# Mutating a nanobody against an HPt domain protein

The target is an HPt domain-containing protein from Nitrososphaerota: MSEEFLRVAKKEVSDDISAIGNLLKTCSTDSDVQKTASEIEKHIHKIKGLAPMMGQVEIGEVAALLDTLLKLVVSGRKIDGIYETLCSSFDTMDKKINGLDSDMLSLRSQILQVHKSVLQ

The starting nanobody is: QLQLVESGGGLVQAGGSLRLSCTASGFTYAMGWFRQGPGKEREFVASISLSGRRKNYADSVKGRFTISRDNAKNTLYLQMNSLKSEDTAVYYCAATDRINRSGYRSESDFDYWGKGTRVTVSS

Modelled complex:
Amino acid sequence: MSEEFLRVAKKEVSDDISAIGNLLKTCSTDSDVQKTASEIEKHIHKIKGLAPMMGQVEIGEVAALLDTLLKLVVSGRKIDGIYETLCSSFDTMDKKINGLDSDMLSLRSQILQVHKSVLQ
Amino acid sequence: QLQLVESGGGLVQAGGSLRLSCTASGFTYAMGWFRQGPGKEREFVASISLSGRRKNYADSVKGRFTISRDNAKNTLYLQMNSLKSEDTAVYYCAATDRINRSGYRSESDFDYWGKGTRVTVSS
């Protein structure tokens, strides 16, 4: 991959992560996420596709799990814990993309454990 | 069985500070601190959500105590500043895996408990 592609891809992924953070500012409950889920899912879907191409495999794997959950929320399913999961995911991905100390493997395990009845 | 181990308790002068830690042996959803003073019932001190964005405090400690967690280390903290003799108690770490407990302020909201760490505030 060219250096220019990687620079542009990193900016796009970072911008999508930031957009999710801004959308979460308007939320405080799972019910609030229900109302905003379609917009959040659009950004998560883009991260799912692009992050692996720039070598951010862990961000891509988390984005794939979140995309699955958010598609269900968009379809009308009520997923308990989705607000806290999105908040944890934003905080960890934001640290990761900015080169800060982050624990993406622990985050992935938390998502799978909290939402295992849905993600099986 | 999830295990919670508190540490950091001790003797401190009034006006001083102490930081409590609680290490969990595995994943927890919400966590909190309770305390039991001499001759008193155990009471709520503080609780924190999985993301750390929702924090609750008892009125008696608000502004003096700060709850935090480090999910990478499975560790809960309580920073206690401006300590008073009334803060003398055994402090208990509490945790739950249950979702849909929006308050996390009551003993019944928590399923797992540590053995406690003693804090003594002298005048």

The site is mostly helical. The binder's CDR2 loop meets target E84, C87 and D91, CDR1 lies against target E84, Q110, Q113 and V114, and CDR3 reaches target D80 in a loop. Numbering is sequential along each chain. All structures and binding effects here come from computation, and none has been measured.

## Round 1: R to D at position 101

Problem: Does reversing a charge in CDR3 help?

Solution: The mutation is predicted to be beneficial and is kept. Neither side chain holds a steady target contact, so the contacts offer no direct explanation. Elsewhere, binder S51 gains packing against target E84.

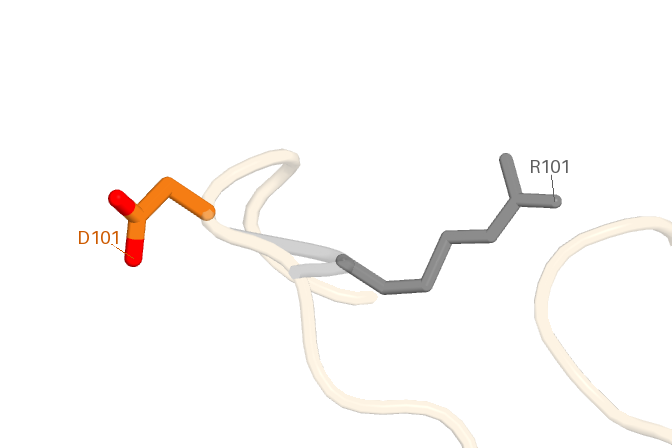
R to D at position 101, old side chain gray and new orange; target residues, otherwise blue, are too distant to draw. Throughout, dashed lines are the polar contacts of just the one model drawn; some don't hold up in repeat predictions, and the text doesn't count them.

## Round 2: R to H at position 54

Problem: Can histidine replace this CDR2 arginine?

Solution: The variant is predicted to bind worse and is dropped. Binder R54 forms a salt bridge with target E84, rests on Y83 and hydrogen-bonds to the S28 backbone. H54 instead meets target D91 and K95 in a different pose. Shorter and mostly uncharged, it probably cannot reproduce arginine's interactions.

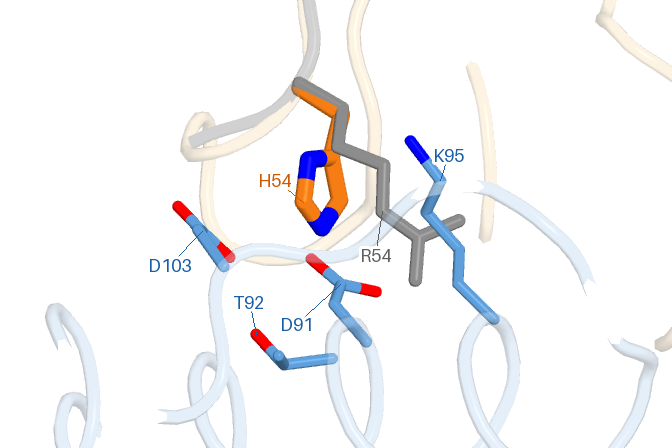
R to H at position 54, with target D91, T92, K95 and D103.

## Round 3: Y to G at position 29, A to G at 30, L to P at 50, R to N at 54

Problem: What do glycines in CDR1 do alongside proline and asparagine in CDR2?

Solution: By the model, this design is far less likely to bind, and it is discarded. It cannot be placed reliably on the target. Previously, binder Y29, R54 and the L50 backbone all engaged target E84. Disturbing that cluster may matter, though no single mutation can be blamed.

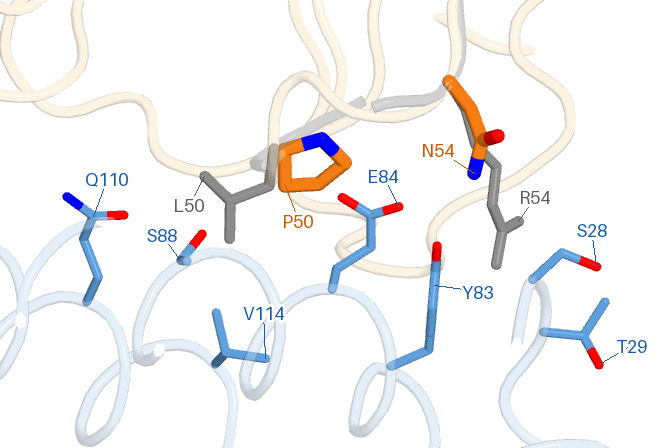
R to N at position 54 and L to P at 50, overlaid on the earlier pose with target Y83, E84 and Q110.

## Round 4: Y to N at position 29, S to K at 49, L to M at 50, R to N at 53

Problem: How do new side chains fare opposite the target's acidic residues?

Solution: The set is predicted to be strongly deleterious and is rejected. No convincing pose emerges. The mutations replace binder Y29, S49 and L50, all partners of target E84, and remove the charge that pairs binder R53 with target D91. Any of these could contribute.

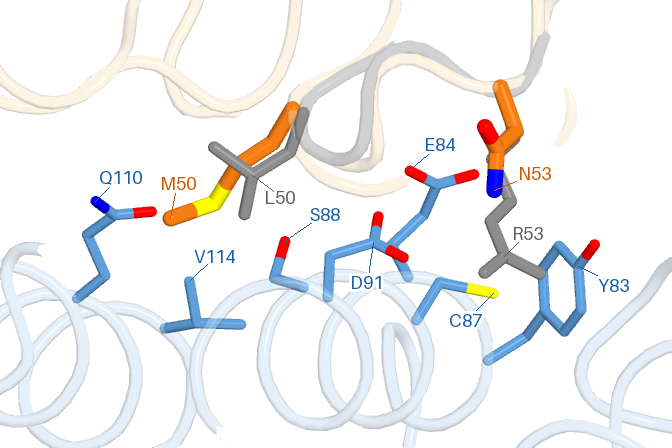
R to N at position 53 and L to M at 50, overlaid on the earlier pose with target E84, C87 and D91.

## Round 5: S to Y at position 49, L to I at 50, S to D at 51, R to Y at 54

Problem: Does a more aromatic, more acidic CDR2 suit the site?

Solution: Predicted binding is far worse, so the best design so far stands. The model finds no dependable pose. Binder S49 and S51 had hydrogen-bonded to target E84, with R54 supplying positive charge. Removing that charge while adding aspartate plausibly repels E84, though the mutations are not separated.

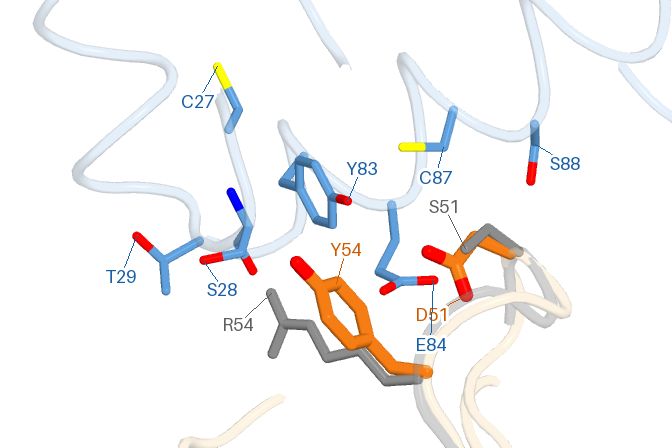
R to Y at position 54 and S to D at 51, overlaid on the earlier pose with target Y83, E84 and C87.

## Round 6: Y to F at position 104

Problem: Does removing a hydroxyl from CDR3 matter?

Solution: This design is predicted to bind better and is carried forward. Neither ring steadily touches the target, so the effect may be indirect. Binder N71, in the framework, gains a hydrogen bond to target Q110, and binder I99 reaches target V114. Binder F27 and Y29 lose their respective contacts with those residues.

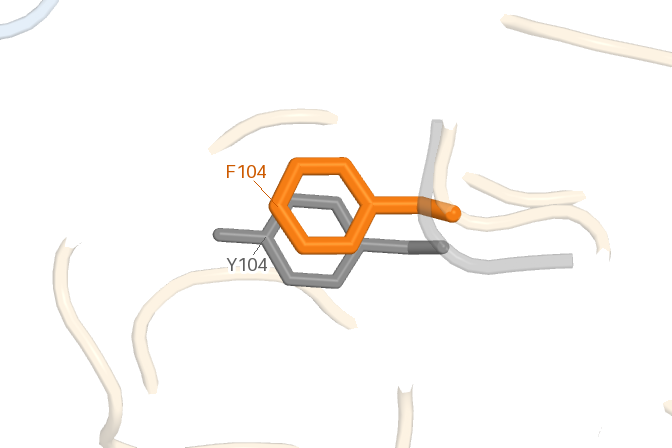
Y to F at position 104, with no target residue near enough to draw.

## Round 7: R to K at position 54, I to V at 99, D to R at 101, F to Y at 104

Problem: What if two conservative swaps accompany a reversal of both kept mutations?

Solution: The model rates binding far less likely, and the set is dropped. Binder K54 trades packing on target Y83 for a hydrogen bond to the S28 backbone. Binder V99 keeps target D80 but loses V114, while binder R101 and Y104 have no steady partners. Undoing two favorable mutations probably contributes.

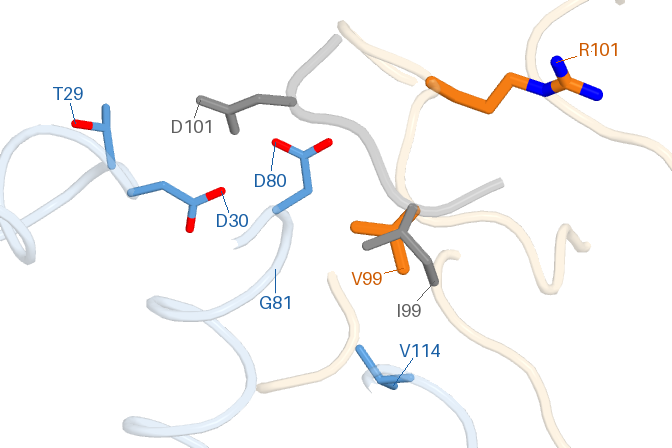
I to V at position 99 and D to R at 101, with target D30, D80 and V114.

## Round 8: L to Y at position 50, S to Y at 51, D to N at 97, R to Y at 105

Problem: What comes of two tyrosines in CDR2 and two fewer charges in CDR3?

Solution: The combination is predicted to be beneficial and becomes the best design so far. Binder Y50 lies against target Q110 and V114, giving up L50's backbone hydrogen bond to E84. Binder Y51 loses serine's hydrogen bonds to target E84, but spreads over E84, T85, S88 and V114 and hydrogen-bonds to T85.

The broad rings may cover the helical surface better. Binder N97 and Y105 make no steady contact, but their contribution cannot be excluded.

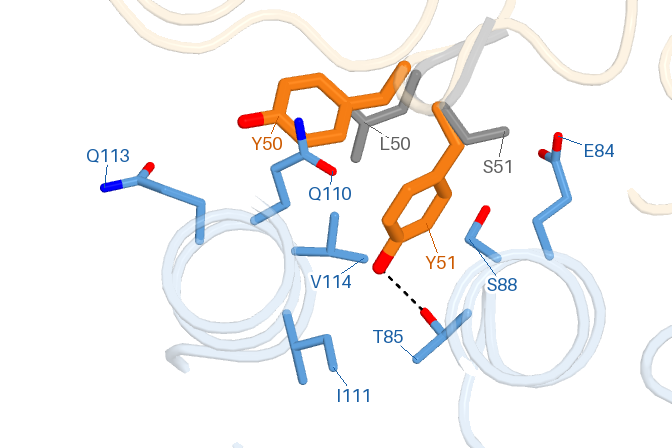
S to Y at position 51 and L to Y at 50, with target E84, T85, Q110 and V114.

## Round 9: Y to W at position 50, Y to I at 51, R to K at 54, D to N at 101

Problem: How does a more hydrophobic CDR2 pair fare alongside lysine and asparagine swaps?

Solution: The variant is predicted to bind far worse and is set aside. It has no reliable pose. Besides both tyrosines and R54, it replaces binder D101, which by now hydrogen-bonds to target S31 and the D30 backbone despite D30's like charge. The cause could lie in either loop.

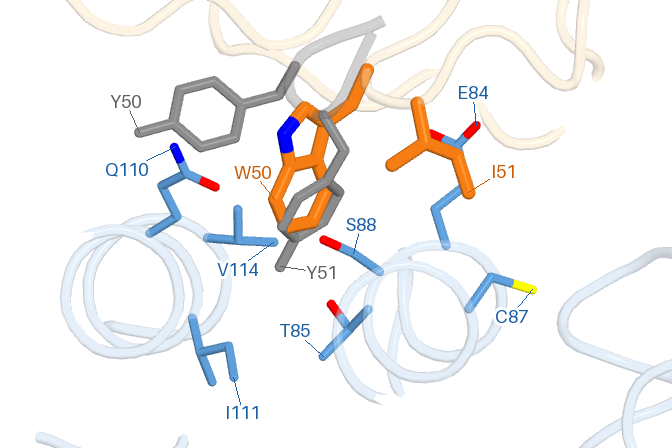
Y to I at position 51 and Y to W at 50, with target E84, T85, Q110 and V114.

## Round 10: Y to T at position 51

Problem: Can a smaller hydroxyl-bearing residue stand in for tyrosine?

Solution: Threonine is predicted to be strongly deleterious and is not kept. Where binder Y51 spanned target E84, T85, S88 and V114, there is now no trustworthy pose. Threonine branches next to the backbone, as isoleucine does, and that shape may fit poorly here.

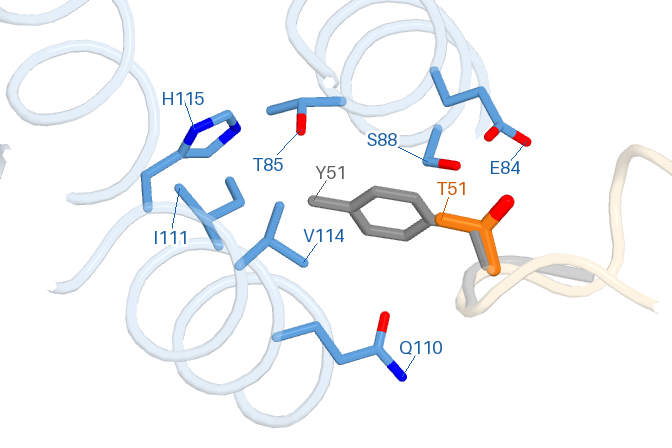
Y to T at position 51, overlaid on the earlier pose with target E84, T85, S88 and V114.

## Round 11: I to R at position 99

Problem: Does a positive charge near target D80 help?

Solution: Binding becomes less likely, by the model, so isoleucine stays. Binder I99 sits against target D80 and G81. R99 touches D80 and V114 and hydrogen-bonds to the V114 backbone, but forms no salt bridge. That bond may not repay the cost of drawing a charge out of water.

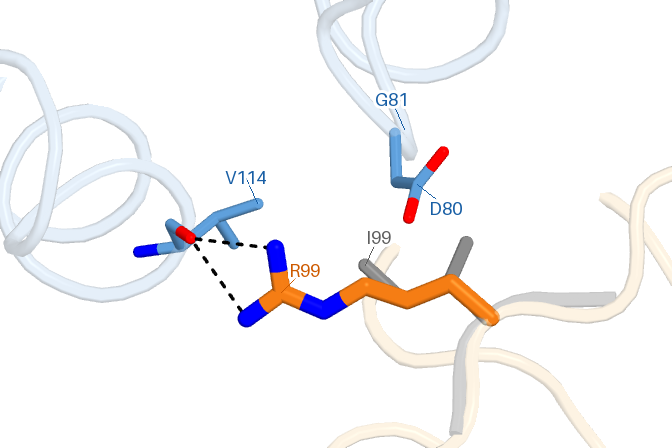
I to R at position 99, with target D80, G81 and V114.

## Round 12: Y to S at position 51

Problem: What happens when the original serine returns?

Solution: The mutation is predicted to be roughly neutral, and Y51 is retained. Serine gives up target T85 and V114 but restores hydrogen bonds to E84, which also regains its salt bridge with binder R54. These polar contacts apparently offset the missing ring, suggesting that threonine's difficulty is its shape.

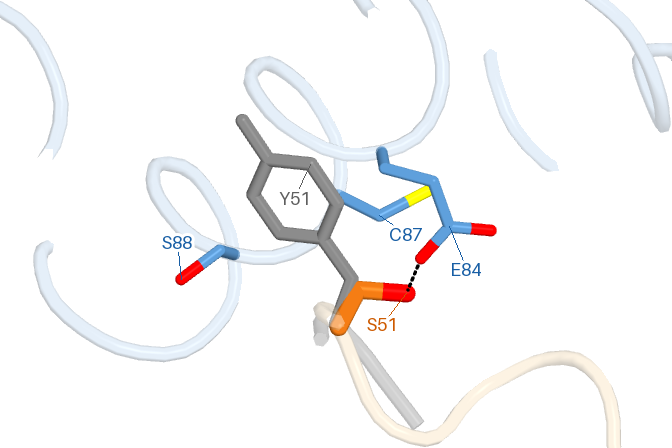
Y to S at position 51, with target E84, C87 and S88.

## Round 13: Y to Q at position 50, Y to S at 51, N to D at 100, D to S at 101

Problem: Can polar residues replace both CDR2 rings while CDR3's aspartate shifts one place?

Solution: This design is predicted to bind much worse and is discarded. Binder Q50 hydrogen-bonds to target S88 and Q110 but leaves V114, while binder S51 again bonds to target E84. Binder S101 only grazes target D30, losing aspartate's hydrogen bonds, and binder position 100 stays without a steady partner. Since S51 alone is tolerated, the other mutations or their combination probably account for the drop.

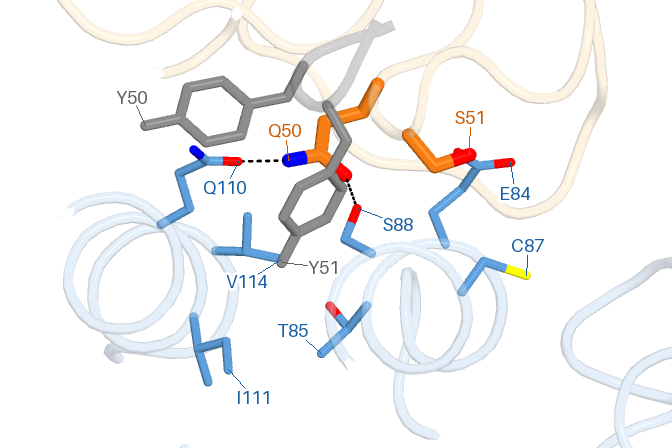
Y to S at position 51 and Y to Q at 50, with target E84, S88, Q110 and V114.

## Round 14: S to G at position 49

Problem: How much does this serine's side chain matter?

Solution: By the model, binding is about equally likely, and S49 stays. Glycine loses the hydrogen bond to target E84, but binder R53 and R54 both gain salt bridges to it, which may compensate.

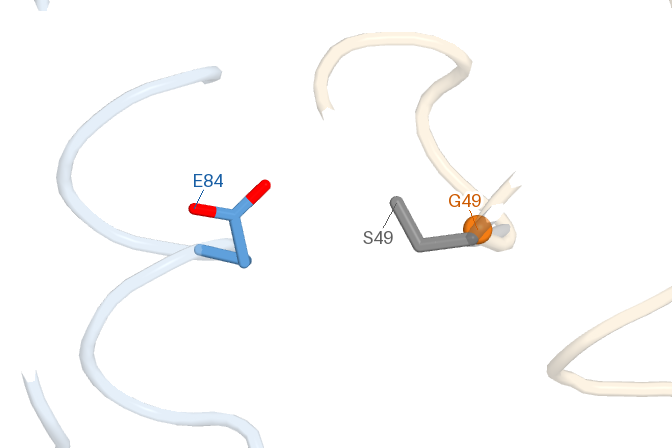
S to G at position 49, with target E84.

## Round 15: R to Q at position 54

Problem: Can a long, neutral side chain do arginine's job?

Solution: Glutamine is predicted to be deleterious and is not adopted. It still touches target E84 but loses Y83 and the hydrogen bond to the S28 backbone. As with histidine, arginine's reach and charge seem to be what is missing.

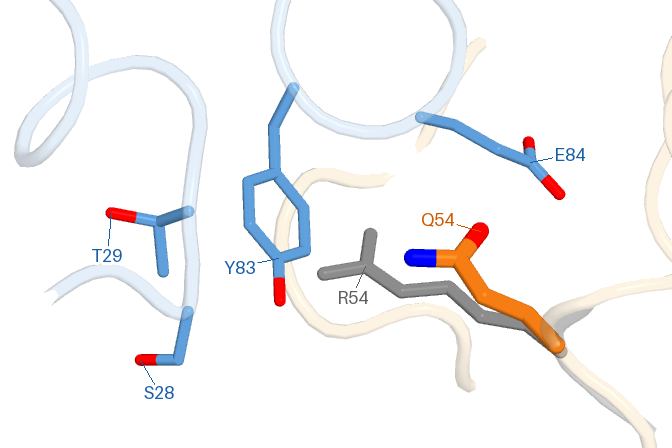
R to Q at position 54, with target S28, T29, Y83 and E84.

## The resulting design

The best design overall comes from round 8: QLQLVESGGGLVQAGGSLRLSCTASGFTYAMGWFRQGPGKEREFVASISYYGRRKNYADSVKGRFTISRDNAKNTLYLQMNSLKSEDTAVYYCAATNRINDSGFYSESDFDYWGKGTRVTVSS

It carries Y50, Y51, N97, D101, F104 and Y105. It is predicted to bind far better than the start, with a confidently modelled interface.

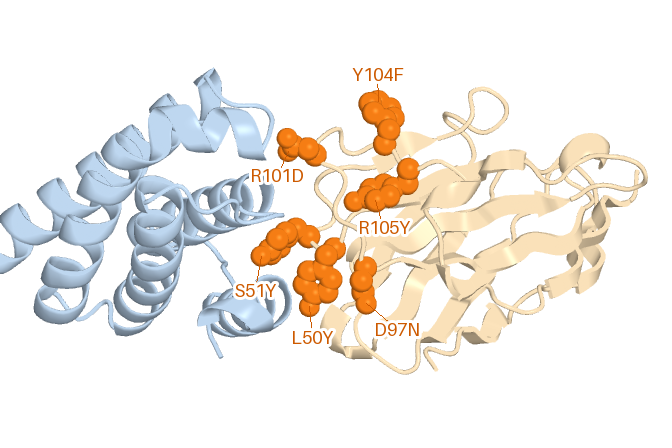
The final complex, target pale blue and binder pale orange, with mutated side chains as orange spheres.

## What this target wants

The predictions favor a binder that surrounds target E84 with hydrogen-bond donors and positive charge. Arginine at binder position 54 outperforms histidine and glutamine. Position 51 accepts tyrosine or serine, and 49 accepts serine or glycine.

The favored design also places aromatics at 27, 29 and 50 against target V114, and R53 opposite target D91, although none is tested alone. In CDR3, the predictions prefer isoleucine to arginine at 99, aspartate to arginine at 101, and phenylalanine to tyrosine at 104.

They argue against threonine at 51, against replacing R54, and against stripping several of target E84's partners at once.